Designing an antibody Fv against the endopeptidase CwlK

The target was CwlK, an L-alanyl-D-glutamate endopeptidase that cuts bacterial peptidoglycan. The site was mostly loops, with some helix and strand, and mixed aromatic side chains with both kinds of charge.

Target sequence: MTLNAKSIERLTGVHPHLVAIVQRTAAASAIPFQVSEGLRTPERQRELVAKGASQTQNSRHLTGHAVDVVLLNPDGSANWDFAKYREFSKDFLAAAAALSHPVIWGGAWTTLRDGPHFELDRKVYP

Starting Fv: VH: EVQLQQSGAELVRPGASVKLSCTTSGFNIKNGAMHWVKQRPEQGLEWIGRLESDIGEAKYDPKFQGKATITVDTSSNTAYLHLSSLTSEDTAVYYCDGWTMKDKIVYWGPGTSVTVSS VL: DIVMTQSPSSLTVTTGEKVTMTCKSSQSLYSSSSGYWGLTWYQQKPGQSPKLLIYWASTRQSGVPDRFTGSGSGTDFTLSISGVQAEDLAVYYCQNSDYDPPTFGAGTKLELK

Structure prediction before any mutation:
Amino acid sequence: MTLNAKSIERLTGVHPHLVAIVQRTAAASAIPFQVSEGLRTPERQRELVAKGASQTQNSRHLTGHAVDVVLLNPDGSANWDFAKYREFSKDFLAAAAALSHPVIWGGAWTTLRDGPHFELDRKVYP
Amino acid sequence: EVQLQQSGAELVRPGASVKLSCTTSGFNIKNGAMHWVKQRPEQGLEWIGRLESDIGEAKYDPKFQGKATITVDTSSNTAYLHLSSLTSEDTAVYYCDGWTMKDKIVYWGPGTSVTVSS
Amino acid sequence: DIVMTQSPSSLTVTTGEKVTMTCKSSQSLYSSSSGYWGLTWYQQKPGQSPKLLIYWASTRQSGVPDRFTGSGSGTDFTLSISGVQAEDLAVYYCQNSDYDPPTFGAGTKLELK
């Protein structure tokens, strides 16, 4: 698939290795998706934390080391089926492996599974 | 609005079995995992297990293996906790809880009281 | 299983005071698959269901007042309440949320004078 203009815009300021993974995933995956968030401003992060809508003051979105995606139904609406995010994650992780850019998928978290979330591995990208 | 509703209180005899239910509204149970937690009177919380409905796999604390069975019916948005061979040690309140990745909030049910007495 | 040890078992304070309670795990809660410390704090008020306060050691759930602060890393974690209010009367539990089974601590009971 081809990323839409909004997704390309949302990749501005995202780490080049993560952008490469997203682009490779778009080319290889049969599952339609958009980038819903990339780089986040410190002001936006403070708003989200204050409202309890974000996970931490230290979000990897602040440094361009994270992206969120939203998977799409055929009608263009958001798909929230976690099984679909697990399927998509295999494509994303395969793209990361092919590029040797280690990635953490939020959906692999045991308690608070964040299927949309992908970030560069802190061990390689501090 | 997300709500978890749990089945009513149970008074049962030792050796019996009980099936508890947790019905969700405002989110689809297949979009996440449902957890079950036990709390004995005047005691802390014990994790029993979870079912990840997307892959159909249940995981349990080893001490509940054979005691508890977690299942789901996705058509009715209902998770079940089956407890077998009940003893006085099973007298507790049983909670369900679930995570919604859309809202990023953990929701808890009100709990179901199970009393095992002879 | 990871053992979660909370201290103290109870605290008695007056409203407006700052309280601090600790949770220690028997092994590090850092997960390379998550990149975070999988330490969760719950509040359980008398007669009520537990409520999640803090996850990943320091992230407040939506709707949790900013007087609740989680901190720590590795095996040592702290929940602090700045300016304790009457509605904060509860038992506070920590939980390992990265490793199966995700065990709870025994709780810290907060009481008001």

Every structure and binding outcome here came from computation, and nothing was measured. Numbering is sequential along each chain. Binder residues are marked HC (heavy chain) or LC (light chain), and unmarked residues are the target's.

At the start, the HC lay against Trp80, Phe82, Leu112 and Arg113, with salt bridges to Arg86, Arg113 and Asp114. The LC mainly covered Trp109, Thr111 and the loop around Gln55. Each trial modified the current lead and was compared with it.

Trial 1. The LC Y36R variant showed improved predicted binding and became the current lead. In CDR-L1, LC Tyr36 had packed on Trp109 and hydrogen-bonded to Glu119. Arginine kept the packing but lost that bond and sat near the like-charged Arg122. The gain may have come from neighbours: LC Ser33 bonded to Trp109 through its backbone, while LC Trp56 and LC Ser97 added contacts with Thr111.

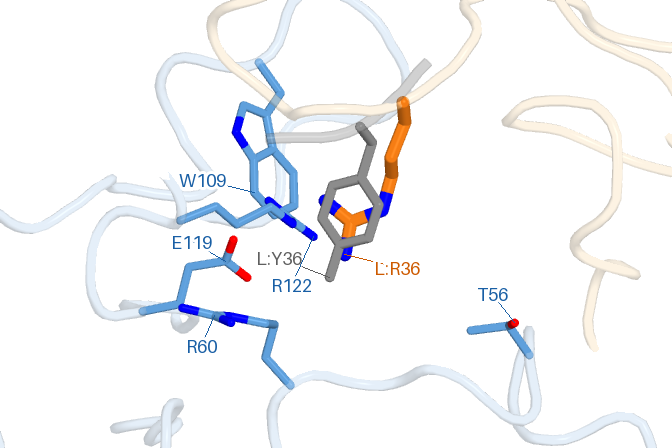
LC Y36R near Trp109, Glu119 and Arg122, with the old side chain gray, the new one orange and target residues blue. The close-ups each come from a single predicted structure, whose polar contacts are dashed; some don't hold up in repeat predictions, and the text doesn't count them.

Trial 2. With HC D54L + LC S33I, predicted binding suffered. Leucine in CDR-H2 still packed on Phe82 and Ala83 but could not replace the aspartate's salt bridges to Arg86 and Arg113. LC Ile33 traded a backbone hydrogen bond for packing on Ala108 and Trp109, and several Thr111 contacts disappeared. The added hydrophobic surface apparently did not repay the polar losses.

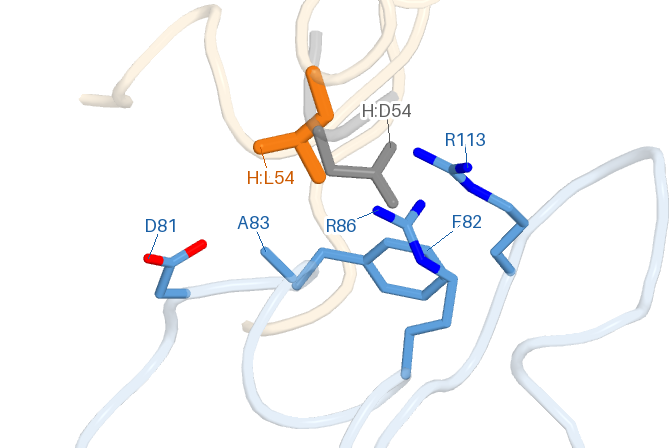
HC D54L beside Phe82, Ala83, Arg86 and Arg113.

Trial 3. The takeaway for HC W99F + HC K102R was better predicted binding, and both CDR-H3 mutations were kept. HC Phe99 still rested on Leu112 and Arg113, without tryptophan's hydrogen bond to the Arg113 backbone. HC Arg102 lay on Trp80 as lysine had, and HC Lys104 gained packing on Asp114. The smaller ring may have fitted better, or arginine may have suited the indole face.

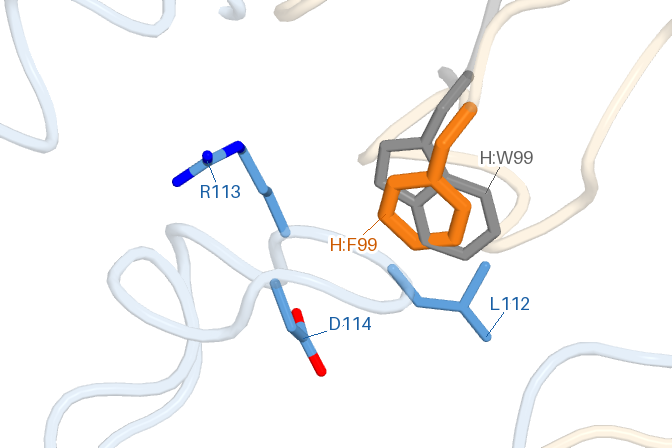
HC W99F beside Leu112, Arg113 and Asp114.

Trial 4. With HC R50W + HC F99W, the target was predicted to be held far more weakly. HC Arg50 in CDR-H2 had no consistent contact, whereas tryptophan reached Thr110, and HC Trp99 restored the Arg113 backbone bond. However, HC Lys30 let go of Asp81 and Phe82, and HC Lys104 lost a salt bridge to Asp68. Two bulky indoles may have shifted the HC's seating.

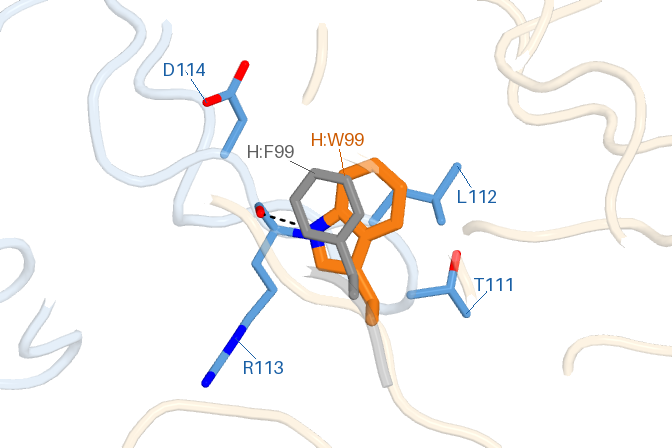
HC F99W with Thr111, Leu112, Arg113 and Asp114.

Trial 5. When HC G32I + LC P102L was applied, predicted binding went up, making a new lead. In CDR-L3, leucine packed on Thr110, where proline had made no lasting contact. In CDR-H1, position 32 went from grazing Phe82 to grazing Arg113, and HC Asn31 took over from HC Lys30 at Asp81 and Phe82. Either the new packing or the rearranged loop could have helped.

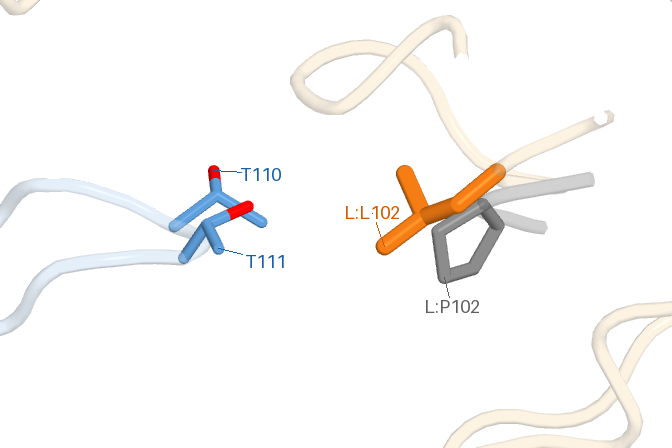
LC P102L next to Thr110 and Thr111.

Trial 6. Making HC M101Q sent predicted binding down. Methionine in CDR-H3 had nestled against Trp80, Phe82, Tyr85 and Pro116. Glutamine hydrogen-bonded to the Trp80 and Gly115 backbones but packed only on Pro116, and HC Glu52 lost its salt bridge to Arg113. In this background, the new bonds seemingly did not cover those losses.

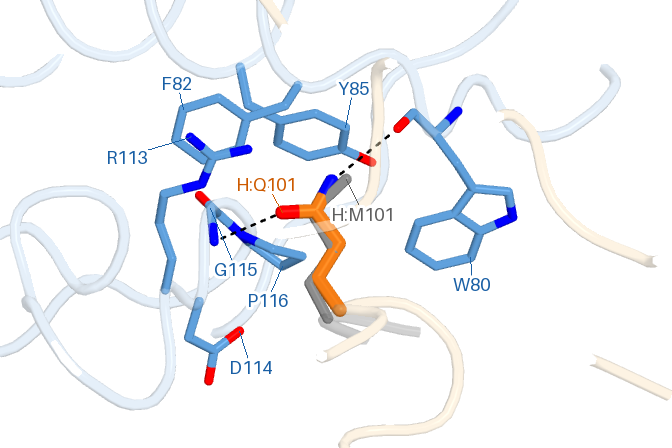
HC M101Q among Trp80, Phe82, Tyr85, Gly115 and Pro116.

Trial 7. The HC F99Y + HC K104L variant showed reduced predicted binding. Tyrosine kept the packing on Leu112 and Arg113 and added hydrogen bonds to their backbones. Leucine, however, gave up lysine's salt bridges to Asp68 and Asp114 and only brushed the target. Leaving those acids without a partner was the likelier cost, though the mutations were not separated.

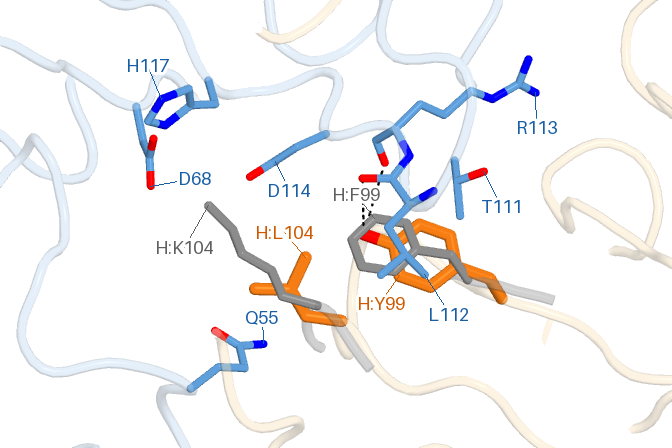
HC F99Y + HC K104L with Asp68, Leu112, Arg113 and Asp114.

Trial 8. As for LC S32T, predicted binding was essentially unaffected, and the current lead stayed. Neither side chain at this CDR-L1 position held a contact with the target, so the extra methyl had little to act on.

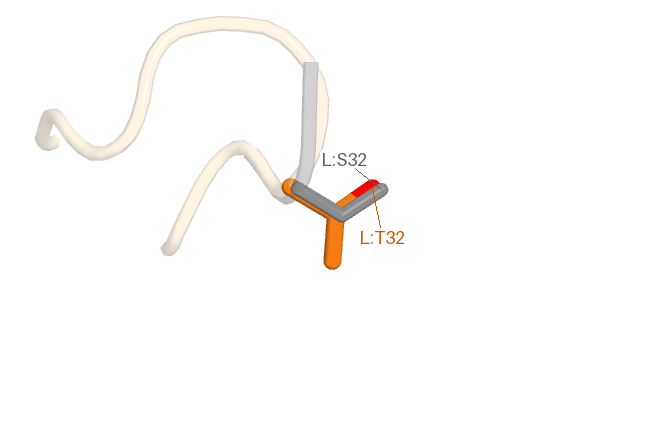
LC S32T, with no target residue near enough to draw.

Trial 9. The result for HC M101H + LC R36E was that predicted binding deteriorated. Histidine preserved packing on Trp80, Phe82 and Tyr85 and bonded to the Trp80 backbone, though it lost Pro116. LC Arg36, by now salt-bridged to Glu119 as well as lying on Trp109, became a glutamate that did neither. Repulsion from Glu119 was a plausible cause, but histidine may have contributed.

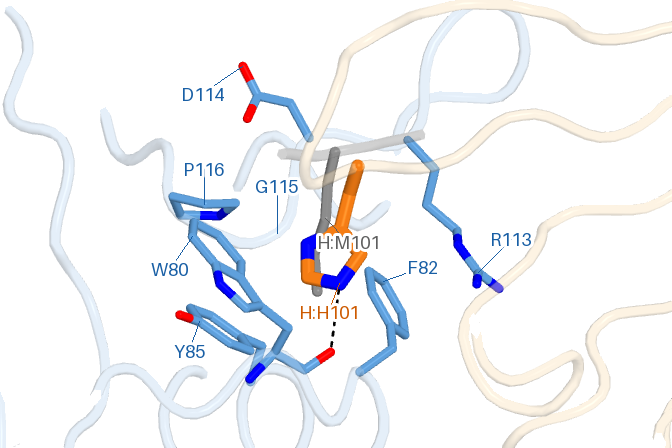
HC M101H among Trp80, Phe82, Tyr85 and Pro116.

Trial 10. With HC N31K + LC T59S, the modelled hold on the target was much weaker. HC Asn31 had bonded to the Trp80 and Phe82 backbones and packed on Asp81 and Phe82, while lysine merely leaned on Trp80. HC Glu52 also lost its bridges to Arg86 and Arg113. In CDR-L2, serine kept the Thr56 packing and added a hydrogen bond, so suspicion fell mainly on the lysine.

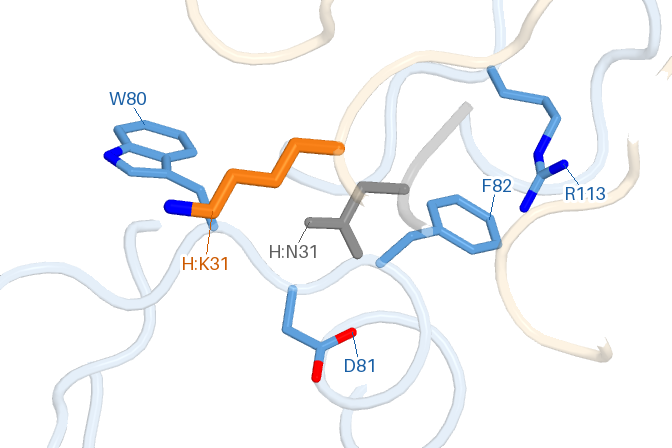
HC N31K near Trp80, Asp81, Phe82 and Arg113.

Trial 11. When HC R50Q was applied, predicted binding fell. Both residues only skimmed Thr110, and HC Phe27 even gained packing on Trp80, so the contacts did not explain the drop.

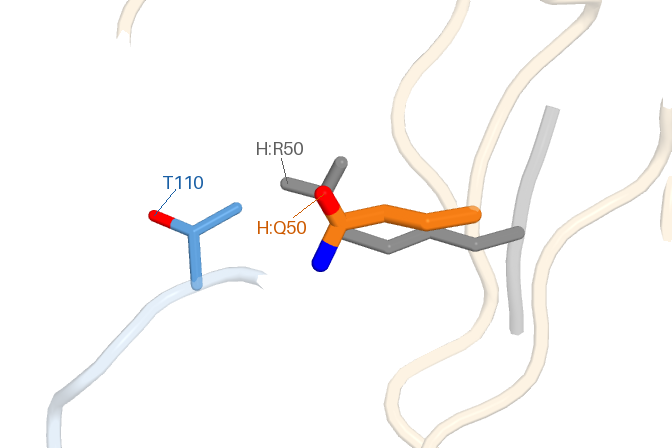
HC R50Q beside Thr110.

Trial 12. Making LC R60H left predicted binding about where it was, and it was not kept. Arginine in CDR-L2 had packed on Gln55, while histidine made no regular contact, suggesting that this packing was worth little.

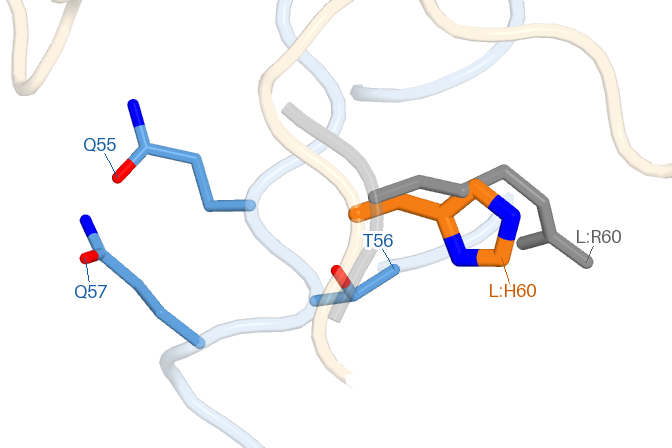
LC R60H near Gln55, Thr56 and Gln57.

Trial 13. The LC Q61Y variant showed better predicted binding and took the lead. Glutamine in CDR-L2 had no stable contact, and tyrosine only grazed Ser54. HC Asn31 lost packing on Phe82, as did LC Trp56 on Leu112, so the contacts left this gain unexplained.

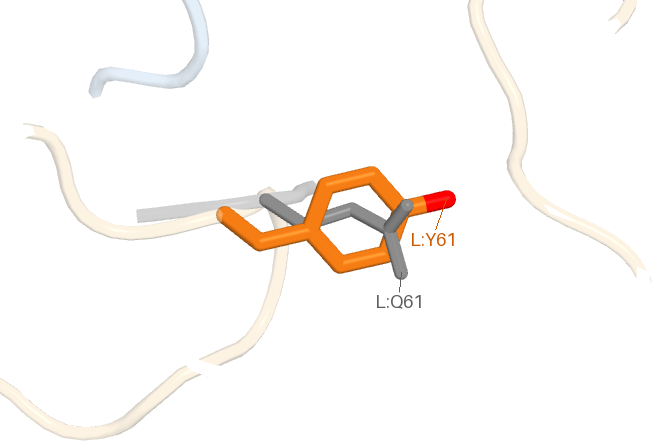
LC Q61Y, with no target residue within drawing range.

Trial 14. With HC T100N + HC M101Q, predicted binding improved, and both were carried forward. Neither residue at HC position 100 steadily engaged the target. HC Gln101 again replaced methionine's Trp80 and Tyr85 packing with bonds to the Trp80 and Gly115 backbones, but unlike in trial 6 it kept Phe82 as well as Pro116. HC Asn100 may have adjusted CDR-H3 to suit it, although LC Tyr61 was also new since that trial.

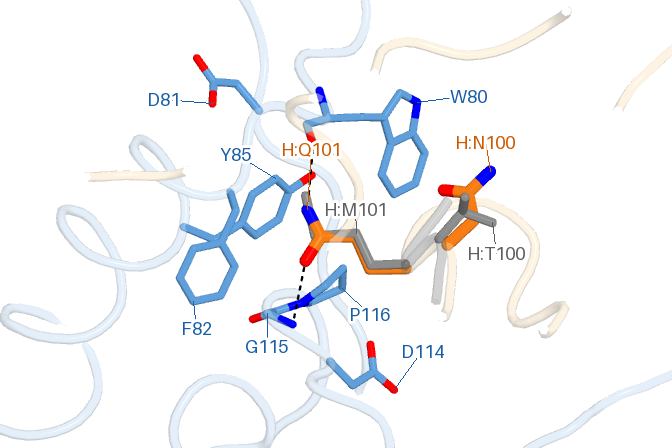
HC T100N + HC M101Q with Trp80, Phe82, Gly115 and Pro116.

Trial 15. The takeaway for HC F99E was weaker predicted binding. Phenylalanine had covered Leu112, Arg113 and Asp114. Glutamate bonded to the backbones of the first two but packed only on Leu112. It probably supplied too little surface while bringing a negative charge close to Asp114.

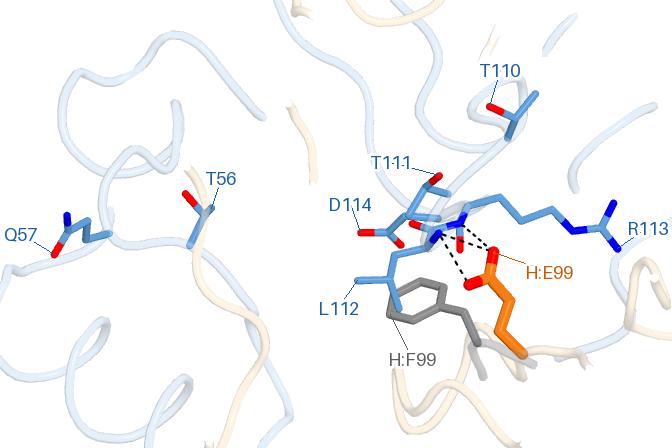
HC F99E against Leu112, Arg113 and Asp114.

Trial 16. With HC A33I + LC Y61Q, the target was predicted to be held less tightly. Isoleucine added Thr110 to alanine's contact with Arg113, but HC Lys30 and HC Asp54 lost contacts with Phe82, hinting at crowding. LC position 61 touched the target only faintly either way, yet undoing the mutation from trial 13 could also account for the decline.

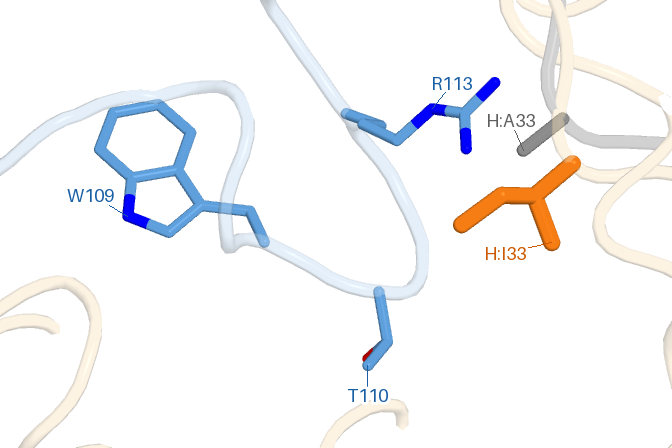
HC A33I near Trp109, Thr110 and Arg113.

The best design was the lead from trial 14, with a confidently modelled interface and far better predicted binding than the start. It carried HC G32I + W99F + T100N + M101Q + K102R and LC Y36R + Q61Y + P102L.

Final Fv: VH: EVQLQQSGAELVRPGASVKLSCTTSGFNIKNIAMHWVKQRPEQGLEWIGRLESDIGEAKYDPKFQGKATITVDTSSNTAYLHLSSLTSEDTAVYYCDGFNQRDKIVYWGPGTSVTVSS VL: DIVMTQSPSSLTVTTGEKVTMTCKSSQSLYSSSSGRWGLTWYQQKPGQSPKLLIYWASTRYSGVPDRFTGSGSGTDFTLSISGVQAEDLAVYYCQNSDYDPLTFGAGTKLELK

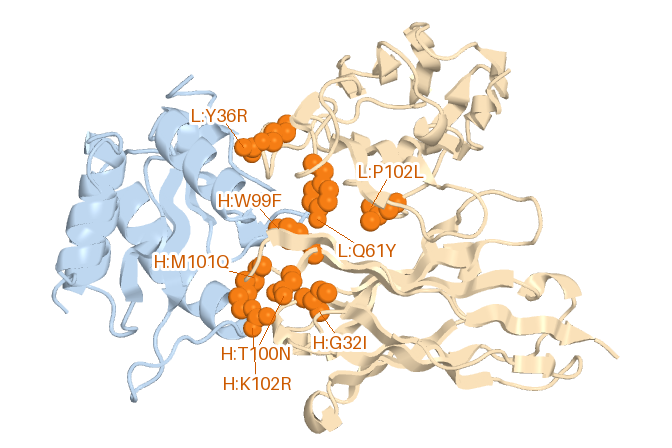
The final complex, with the target pale blue, the binder pale orange and side chains changed from the start as orange spheres.

So what did this target want? The predictions favored coverage of the Trp80 to Tyr85 patch and the Trp109 to Asp114 loop, with matching charges around them. That meant an acid at HC 54 for Arg86, lysine at HC 104 for Asp68 and Asp114, and arginine at LC 36 for Trp109 and Glu119. For packing, they favored phenylalanine at HC 99, arginine at HC 102 on Trp80, and leucine at LC 102 on Thr110. Small polar residues suited HC 31 and LC 33, while LC Trp56 and LC Ser97 held Thr111. Much of this evidence came from paired mutations.

At HC 101, the predictions favored keeping contact with Phe82 and Pro116, and glutamine came out ahead only alongside HC Asn100 and LC Tyr61. They also preferred HC Arg50 and LC Tyr61 despite scant contact. They argued against swapping salt bridges for leucine, placing acids near Asp114 or Glu119, and adding bulk at HC 31, 33 or 50. Extra hydrogen bonds alone did not guarantee better predicted binding.